Engineer: This site on Protein yeeZ from Cytophagales mixes charged side chains, exposed backbone and aromatic patches. How does one small binder suit all three?

The target is: MMNTSKRTCSLIGLGWLGLPLAERLLTLGYRVSGSTTTPDKVATLRHKGIHAIELRLSPAPEGDLPTLLDTDVLVVNVPPRAGQFGDQYHPEQMRLLAEAVRGSRIQHIIYVSSTSVYPELSRDVYEEDVQSPAQSAAPALATAEQYWLALAPERAVTVVRCAGLMGGSRIPGKYVAGRTVESGTLPVNYLHQVDAVGLLSAVIEQGLAGTFNAVAPQHPTREAVYRQSCAAFGYAEPTFVTPDKPLPFKRINGDRLTQATAYRFVYPDPLSFPYQP

The starting 73-residue minibinder is: MSEYLRIILRFNEGASREELINFLERHREYRAQRRARRARYGPDDDDDDDFDDDDDEEEFERDDQMLLDMLRN

The two are predicted to dock like this:
Amino acid sequence: MMNTSKRTCSLIGLGWLGLPLAERLLTLGYRVSGSTTTPDKVATLRHKGIHAIELRLSPAPEGDLPTLLDTDVLVVNVPPRAGQFGDQYHPEQMRLLAEAVRGSRIQHIIYVSSTSVYPELSRDVYEEDVQSPAQSAAPALATAEQYWLALAPERAVTVVRCAGLMGGSRIPGKYVAGRTVESGTLPVNYLHQVDAVGLLSAVIEQGLAGTFNAVAPQHPTREAVYRQSCAAFGYAEPTFVTPDKPLPFKRINGDRLTQATAYRFVYPDPLSFPYQP
Amino acid sequence: MSEYLRIILRFNEGASREELINFLERHREYRAQRRARRARYGPDDDDDDDFDDDDDEEEFERDDQMLLDMLRN
């Protein structure tokens, strides 16, 4: 007999990653709600089958948050925008949002974090290398993670530390076109959009809890990836110079999530990532 | 007043004059460090802000300076 229990999922943040994730969840049979700050997008999102709800985090939630929180699963995918607002804005948004979530019926929370929490330890980096803000290269982001983790174990909480998200118009060579850079020998830590969606979907489907790195398993050099994408898309090739001392680096290990989900990468090698300029 | 400044002031609502000055100075230092790193090494792989439009940084810097000037008078 078919198990057709339909689950609901709300996404706070329907941007570059959130929208394709929402579309994937619809194909998996979820009822999907999502936040937008733009009233004009409501009709477009509803045409896609997403129950769009106007919400802004300024930093306190403004809008119909109670409807978004009436859900089985919550995905929190809010860009920190630290370059724009400083590093303390995002943690305050997350503190206030997590407090509102505490009283909800939500069974599973997925917080989309970043491998930017890790310092450049010049070795393979694992989830245990940052367990507190004091250990982090981005203490404010690590603090935001802890606001969400504090809601466990009453409900499942997953922190997914995504590596550098690439695909679509995010093309590595675009951002270094014609420049001189010293970082060419560093390994990349990338994750293709398709696999970010795939891994997050697997986390949601399996109810997986814990802290996980999400990264493509292969780490070619920045030079190799930049040269390739510049050649493929007509960007001016950068010039690579050797620094006086070896640069610190990090090589993010993603095996924990892959093994826990049994996920098979569509794009395990950043040298094979497709783009849509 | 720009939307950026409205958000900054709202975020710092209730802060003392000195606290807001310190916030703005640390914010400008943060952007300056990121800009210098990006110029020398290219974008950090896992920092989404390094893939955003650079034009906005100059505008934010100008707004920060305007607010600092007001607070120090």
């Amino acid at each position: 007999m078919m198990n057709t229990s339909k689950r609901t999922c709300s996404l706070i943040g329907l941007g570059w990653l959130g929208l394709p994730l929402a579309e994937r969840l619809l194909t998996l049979g979820y009822r999907v709600s999502g936040s937008t700050t733009t009233p004009d997008k409501v009709a477009t999102l509803r045409h896609k089958g997403i129950h769009a709800i106007e919400l802004r985090l300024s930093p306190a939630p403004e809008g119909d948050l109670p409807t978004l929180l009436d859900t089985d699963v919550l995905v929190v995918n809010v860009p920190p925008r630290a370059g724009q607002f400083g590093d303390q804005y995002h943690p305050e948004q997350m503190r206030l949002l997590a407090e509102a979530v505490r009283g909800s019926r939500i069974q599973h929370i997925i917080y989309v974090s970043s491998t930017s929490v890790y310092p450049e330890l010049s070795r393979d980096v694992y989830e245990e290398d940052v367990q507190s803000p004091a250990q982090s290269a981005a203490p404010a982001l690590a603090t935001a993670e802890q606001y969400w983790l504090a809601l466990a174990p009453e409900r499942a909480v997953t922190v997914v530390r995504c590596a550098g998200l690439m695909g679509g118009s995010r093309i590595p060579g675009k951002y270094v076109a014609g420049r001189t850079v010293e970082s060419g020998t560093l390994p990349v830590n990338y994750l293709h959009q398709v696999d970010a969606v795939g891994l997050l979907s697997a986390v949601i489907e399996q109810g997986l809890a814990g802290t996980f790195n999400a990264v493509a398993p292969q780490h070619p050099t920045r030079e190799a990836v930049y040269r390739q994408s510049c050649a493929a898309f007509g960007y001016a090739e950068p010039t690579f110079v050797t620094p006086d001392k070896p640069l610190p680096f990090k090589r993010i290990n993603g095996d924990r999530l892959t093994q826990a989900t049994a996920y098979r990468f569509v794009y395990p090698d950043p040298l094979s990532f497709p783009y849509q300029p | 007043m720009s939307e950026y400044l409205r958000i900054i002031l709202r975020f710092n609502e209730g802060a003392s004059r000195e606290e807001l000055i310190n916030f703005l100075e640390r914010h400008r230092e943060y952007r300056a460090q990121r800009r210098a790193r990006r110029a020398r090494y290219g974008p950090d792989d896992d920092d989404d802000d390094d893939f955003d439009d650079d034009d906005d940084e100059e505008e934010f810097e100008r707004d920060d300076q305007m607010l600092l000037d007001m607070l120090r008078n």

Analyst: It starts with two helices near target F85 and an acidic loop reaching target R170, R222 and K250. All structures and binding outcomes here are computed, with nothing measured.

Engineer: The first candidate has G to I at position 42, a loop glycine that grazes target V176, R179 and V181. Does it bind more tightly than the template, our best design so far?

Analyst: No, less tightly, by prediction. Isoleucine packs against those residues, but binder R40 loses its backbone hydrogen bond with target E182, and binder R37 its salt bridge to target E120. A branched residue may distort a turn that glycine allows.

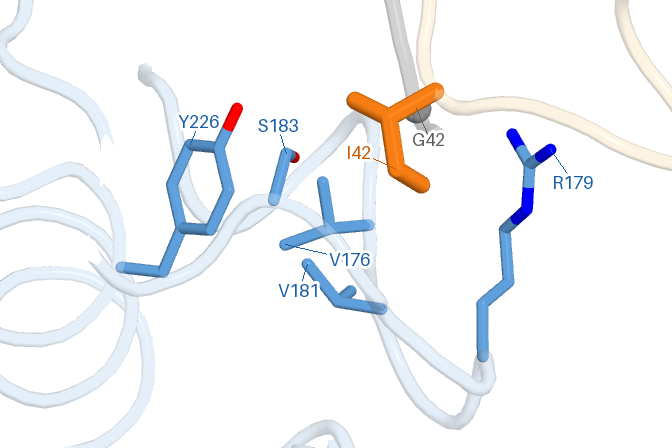
G to I at position 42, with the old residue gray, the new orange, and target residues including V176, R179 and V181 blue. The close-ups each come from a single predicted structure, whose polar contacts are dashed; a bond that most other predictions lack is treated as absent in the text.

Engineer: What happens with Y to F at position 4 and D to K at position 45? In helix 1, Y4 rests on target F85. In the loop, D45 contacts target Y190, the N189 backbone and R222.

Analyst: Predicted binding deteriorates. F4 keeps its packing, but K45 only brushes target G164, and the binder shifts. Reversing the charge that paired with R222 is the likely cause, though it isn't isolated.

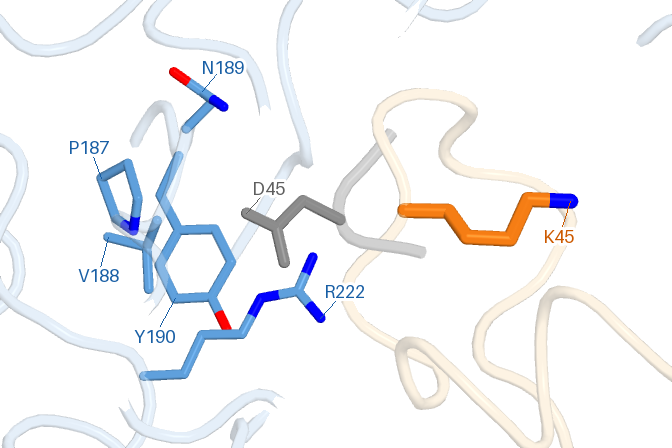
D to K at position 45, with target N189, Y190 and R222.

Engineer: Pair Y to F at position 4 with R to N at position 10, whose helix 1 arginine forms a salt bridge with target E62. Is affinity gained or lost?

Analyst: Neither; computed affinity is about the same, so the template stays. F4 still meets target F85, and N10 hydrogen-bonds to the target S58 backbone. Binder R6 takes over the salt bridge, which may compensate.

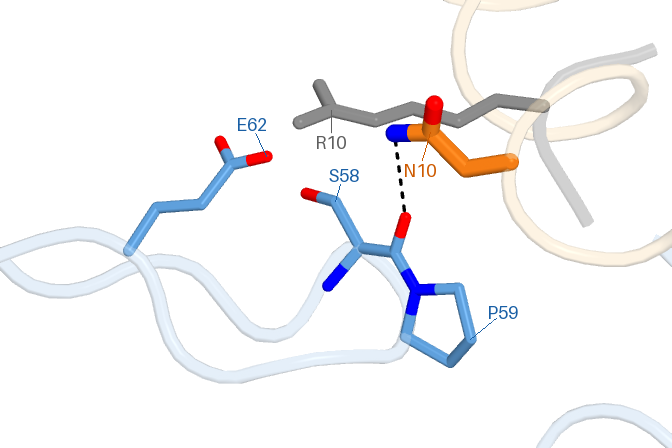
R to N at position 10, with target S58, P59 and E62.

Engineer: Take F to M at position 11 and F to W at position 60. From helix 1, F11 touches target P59, Q88, Y89 and E92; from helix 3, F60 touches target Q84. Does this candidate retain less affinity?

Analyst: No, it is predicted to hold more and becomes the template. M11 keeps those partners except E92, W60 stays on Q84, and binder R10 gains hydrogen bonds to target S58. Flexible methionine may let the helix settle, or the larger ring may cover Q84 better.

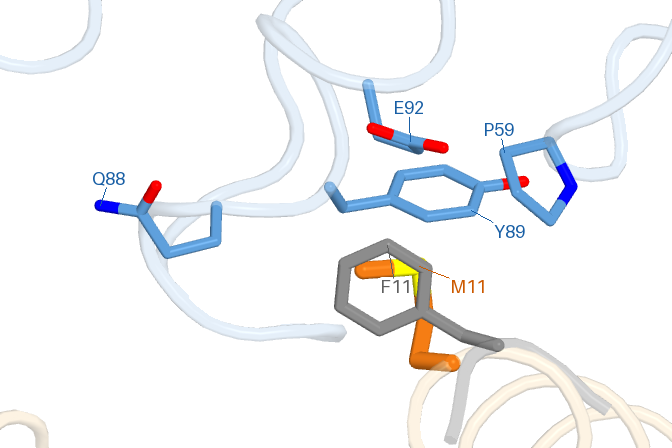
F to M at position 11, with target P59, Q88, Y89 and E92.

Engineer: How does G to I at position 42 with W to L at position 60 rank? G42 now skims target V176, V181 and R222, while W60 lies on target Q84.

Analyst: Far below the template in predicted binding. I42 packs against target V176, R179 and V181, and L60 still meets Q84, but binder R31 loses its hydrogen bonds to the target G83 and Q84 backbone. Loop strain and a smaller side chain at 60 could both contribute.

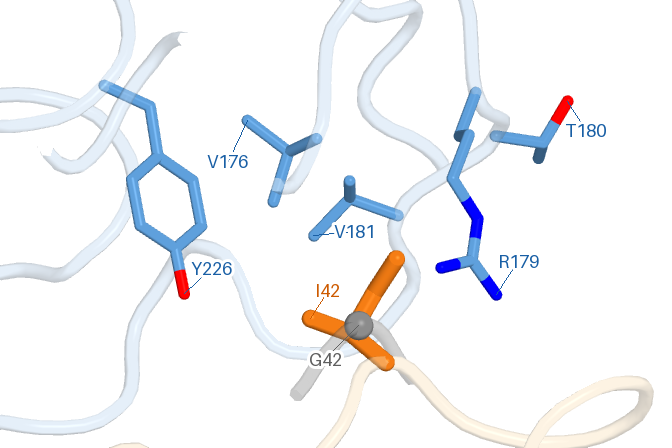
G to I at position 42, with target V176, R179 and V181.

Engineer: I'm worried that W to S at position 60, taking the ring off target Q84, might wreck binding. Should I be?

Analyst: Binding is predicted to worsen, yes. Serine hardly reaches Q84, and binder I8 comes off target F85. Serine is probably too small to cover this surface.

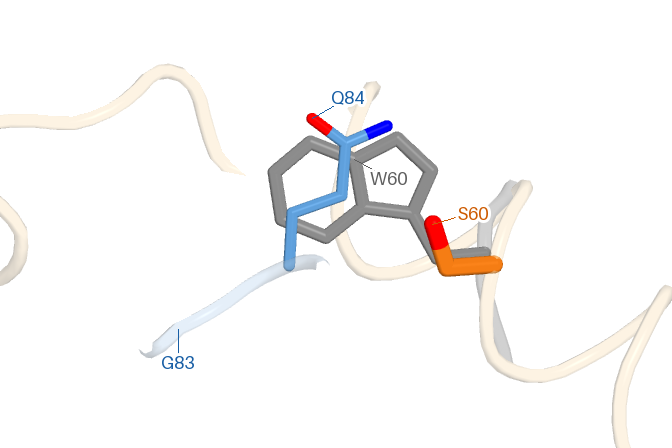
W to S at position 60, with target G83 and Q84.

Engineer: And W to F at position 60, restoring the original ring beside target Q84? Is that tighter than the template?

Analyst: No, modelled binding is weaker, although F60 still packs there. This isolates a benefit from tryptophan. The contacts don't explain it, but its broader surface might.

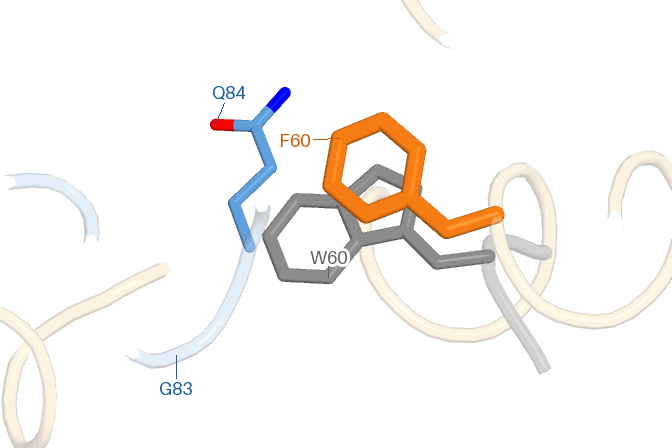
W to F at position 60, with target G83 and Q84.

Engineer: What happens with M to Y at position 11 and D to E at position 48? M11 touches target P59, Q88 and Y89, and loop residue D48 pairs with target R170.

Analyst: Predicted binding deteriorates sharply. Y11 trades target Q88 for E92, and E48 keeps the salt bridge, but binder R10 and R40 lose hydrogen bonds to the target backbone. Either larger side chain could be displacing its surroundings.

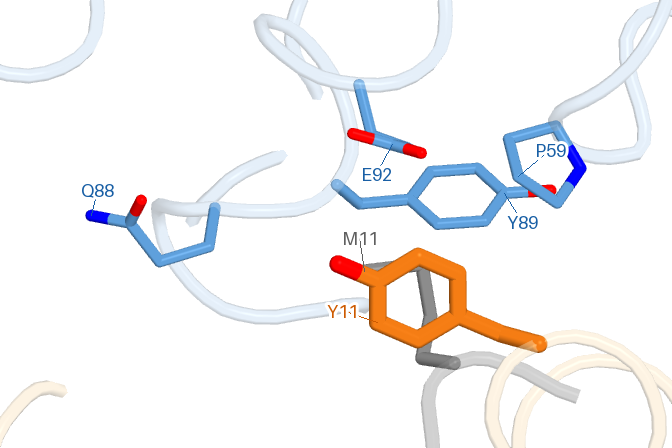
M to Y at position 11, with target P59, Q88, Y89 and E92.

Engineer: Consider D to V at position 45 and D to L at position 49, both in the loop. D45 engages target V188, N189, Y190 and R222; D49 lies along target R81 to G83, bonding to backbone. Affinity gained or lost?

Analyst: Lost, the predictions say. The binder shifts, V45 has no lasting contact, and L49 lands on target P80 and V112. Hydrocarbon side chains cannot replace carboxylate hydrogen bonds, which plausibly explains the loss.

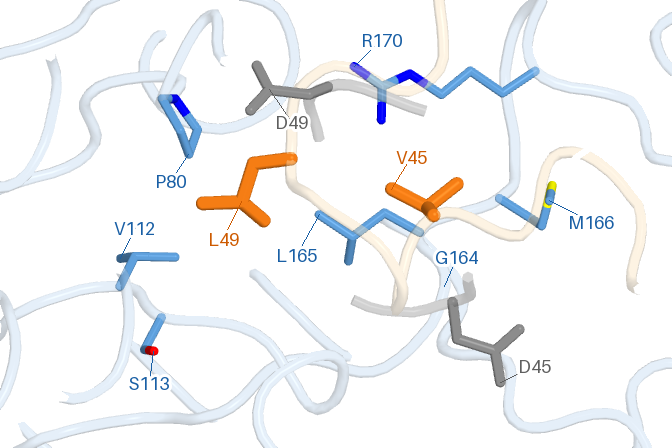
D to L at position 49 and D to V at position 45, with the old binder overlaid on the new pose and target residues including P80 and V112.

Engineer: With I to R at position 8, where helix 1 leans on target F85, does the candidate retain less affinity?

Analyst: No, it is expected to hold more and becomes the template. R8 hydrogen-bonds to the F85 backbone, while binder H27 gains bonds to the target backbone at A82 and G86, giving up Q84. Arginine's long reach and polar tip seem to suit this exposed backbone.

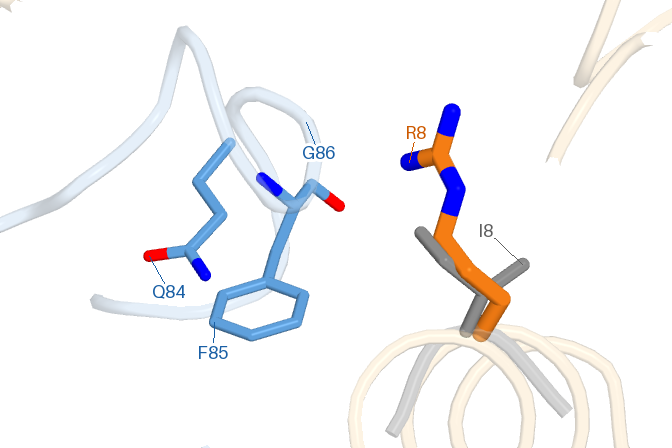
I to R at position 8, with target Q84, F85 and G86.

Engineer: How does H to N at position 27 rank? This helix 2 histidine bonds to the backbone of target A82, G83 and G86, and packs against F85 and G86.

Analyst: Far below the template, as modelled. N27 only grazes target A82, F85 and G86. Asparagine is polar too, but probably lacks the reach and ring surface to bond and pack at once.

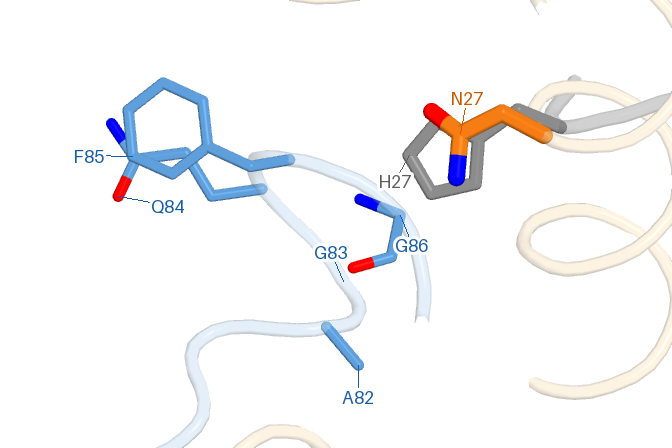
H to N at position 27, with target A82 through G86.

Engineer: Should I worry about H to N at position 27 together with D to I at position 48? That alters the same histidine and the charged partner of target R170.

Analyst: Yes, binding is predicted to worsen greatly. N27 keeps a hydrogen bond to the target G86 backbone, and I48 packs against R170 with no salt bridge. The mutation at 27 already does heavy damage alone, so isoleucine's share is unclear.

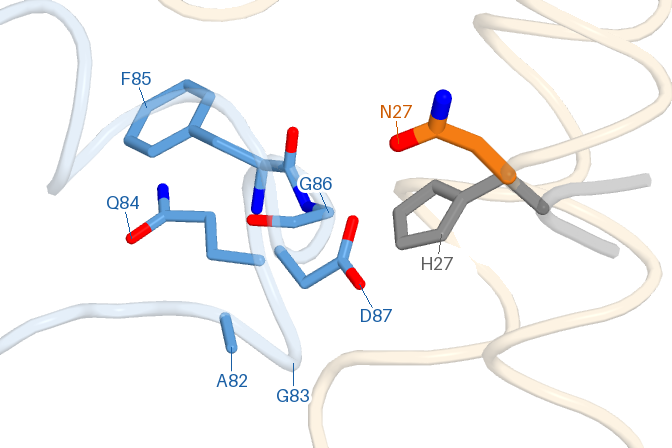
H to N at position 27, with target A82 through D87.

Engineer: Take R to I at position 8 and R to K at position 10. R8 bonds to the target F85 backbone; R10 engages target S58, P59 and E62. Tighter than the template?

Analyst: No, predicted binding is weaker. I8 packs against F85 again, and K10 keeps only the E62 salt bridge. Undoing R8 probably costs something, and lysine may add to that by lacking arginine's spread of hydrogen-bond donors.

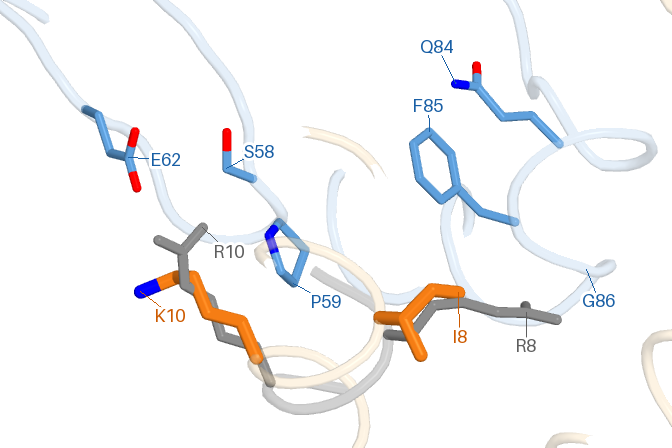
R to K at position 10 and R to I at position 8, with target S58, P59, E62 and F85.

Engineer: What happens with H to N at position 27 and E to A at position 29? H27 holds the target's A82 to G86 stretch, while E29, also in helix 2, has no stable target partner.

Analyst: Computed binding deteriorates. N27 merely brushes that stretch, and A29 stays off the target, so losing histidine is the likely cause. The contacts don't explain why the drop is smaller than with N27 alone.

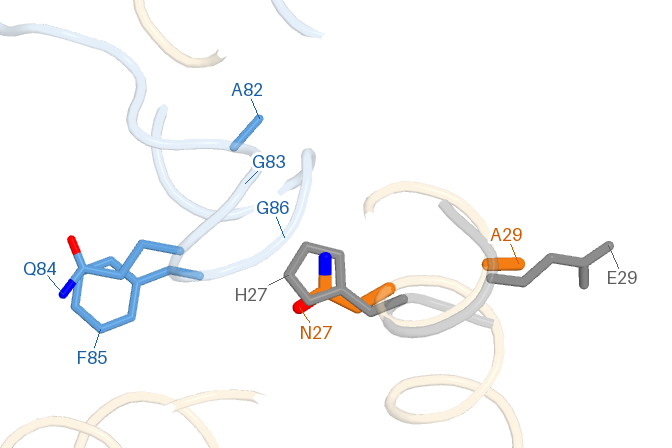
H to N at position 27 and E to A at position 29, with target A82 through G86.

Engineer: Which design is best overall?

Analyst: The one with I to R at position 8, F to M at position 11 and F to W at position 60. Its predicted binding is far better than the starting design's, and its interface is modelled with confidence.

Its sequence is: MSEYLRIRLRMNEGASREELINFLERHREYRAQRRARRARYGPDDDDDDDFDDDDDEEEWERDDQMLLDMLRN

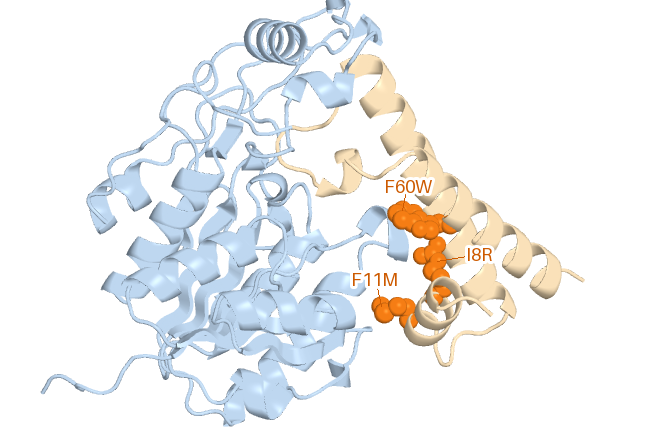
The final complex, with the target pale blue, the binder pale orange and the side chains changed from the start as orange spheres.

Engineer: So what does this target want from a binder?

Analyst: Around target A82 to G86, the predictions favor backbone hydrogen bonding combined with packing: arginine at binder position 8, histidine at 27 and tryptophan at 60. Methionine fits at 11, though its own contribution is never isolated. Arginine at 10 serves target S58 and E62, but asparagine appears tolerable when binder R6 supplies the salt bridge.

In the binder's loop, they favor glycine at 42 and keeping the aspartates. Those at 45, 48 and 49 meet target R222, R170 and backbone respectively, though the evidence comes from paired mutations. Binder D46, never varied, pairs with target K250.

They argue against isoleucine at 42, smaller side chains at 27 or 60, and hydrophobic or positive replacements for the loop's acids. Added packing is a poor trade here when it costs hydrogen bonds to the target's backbone.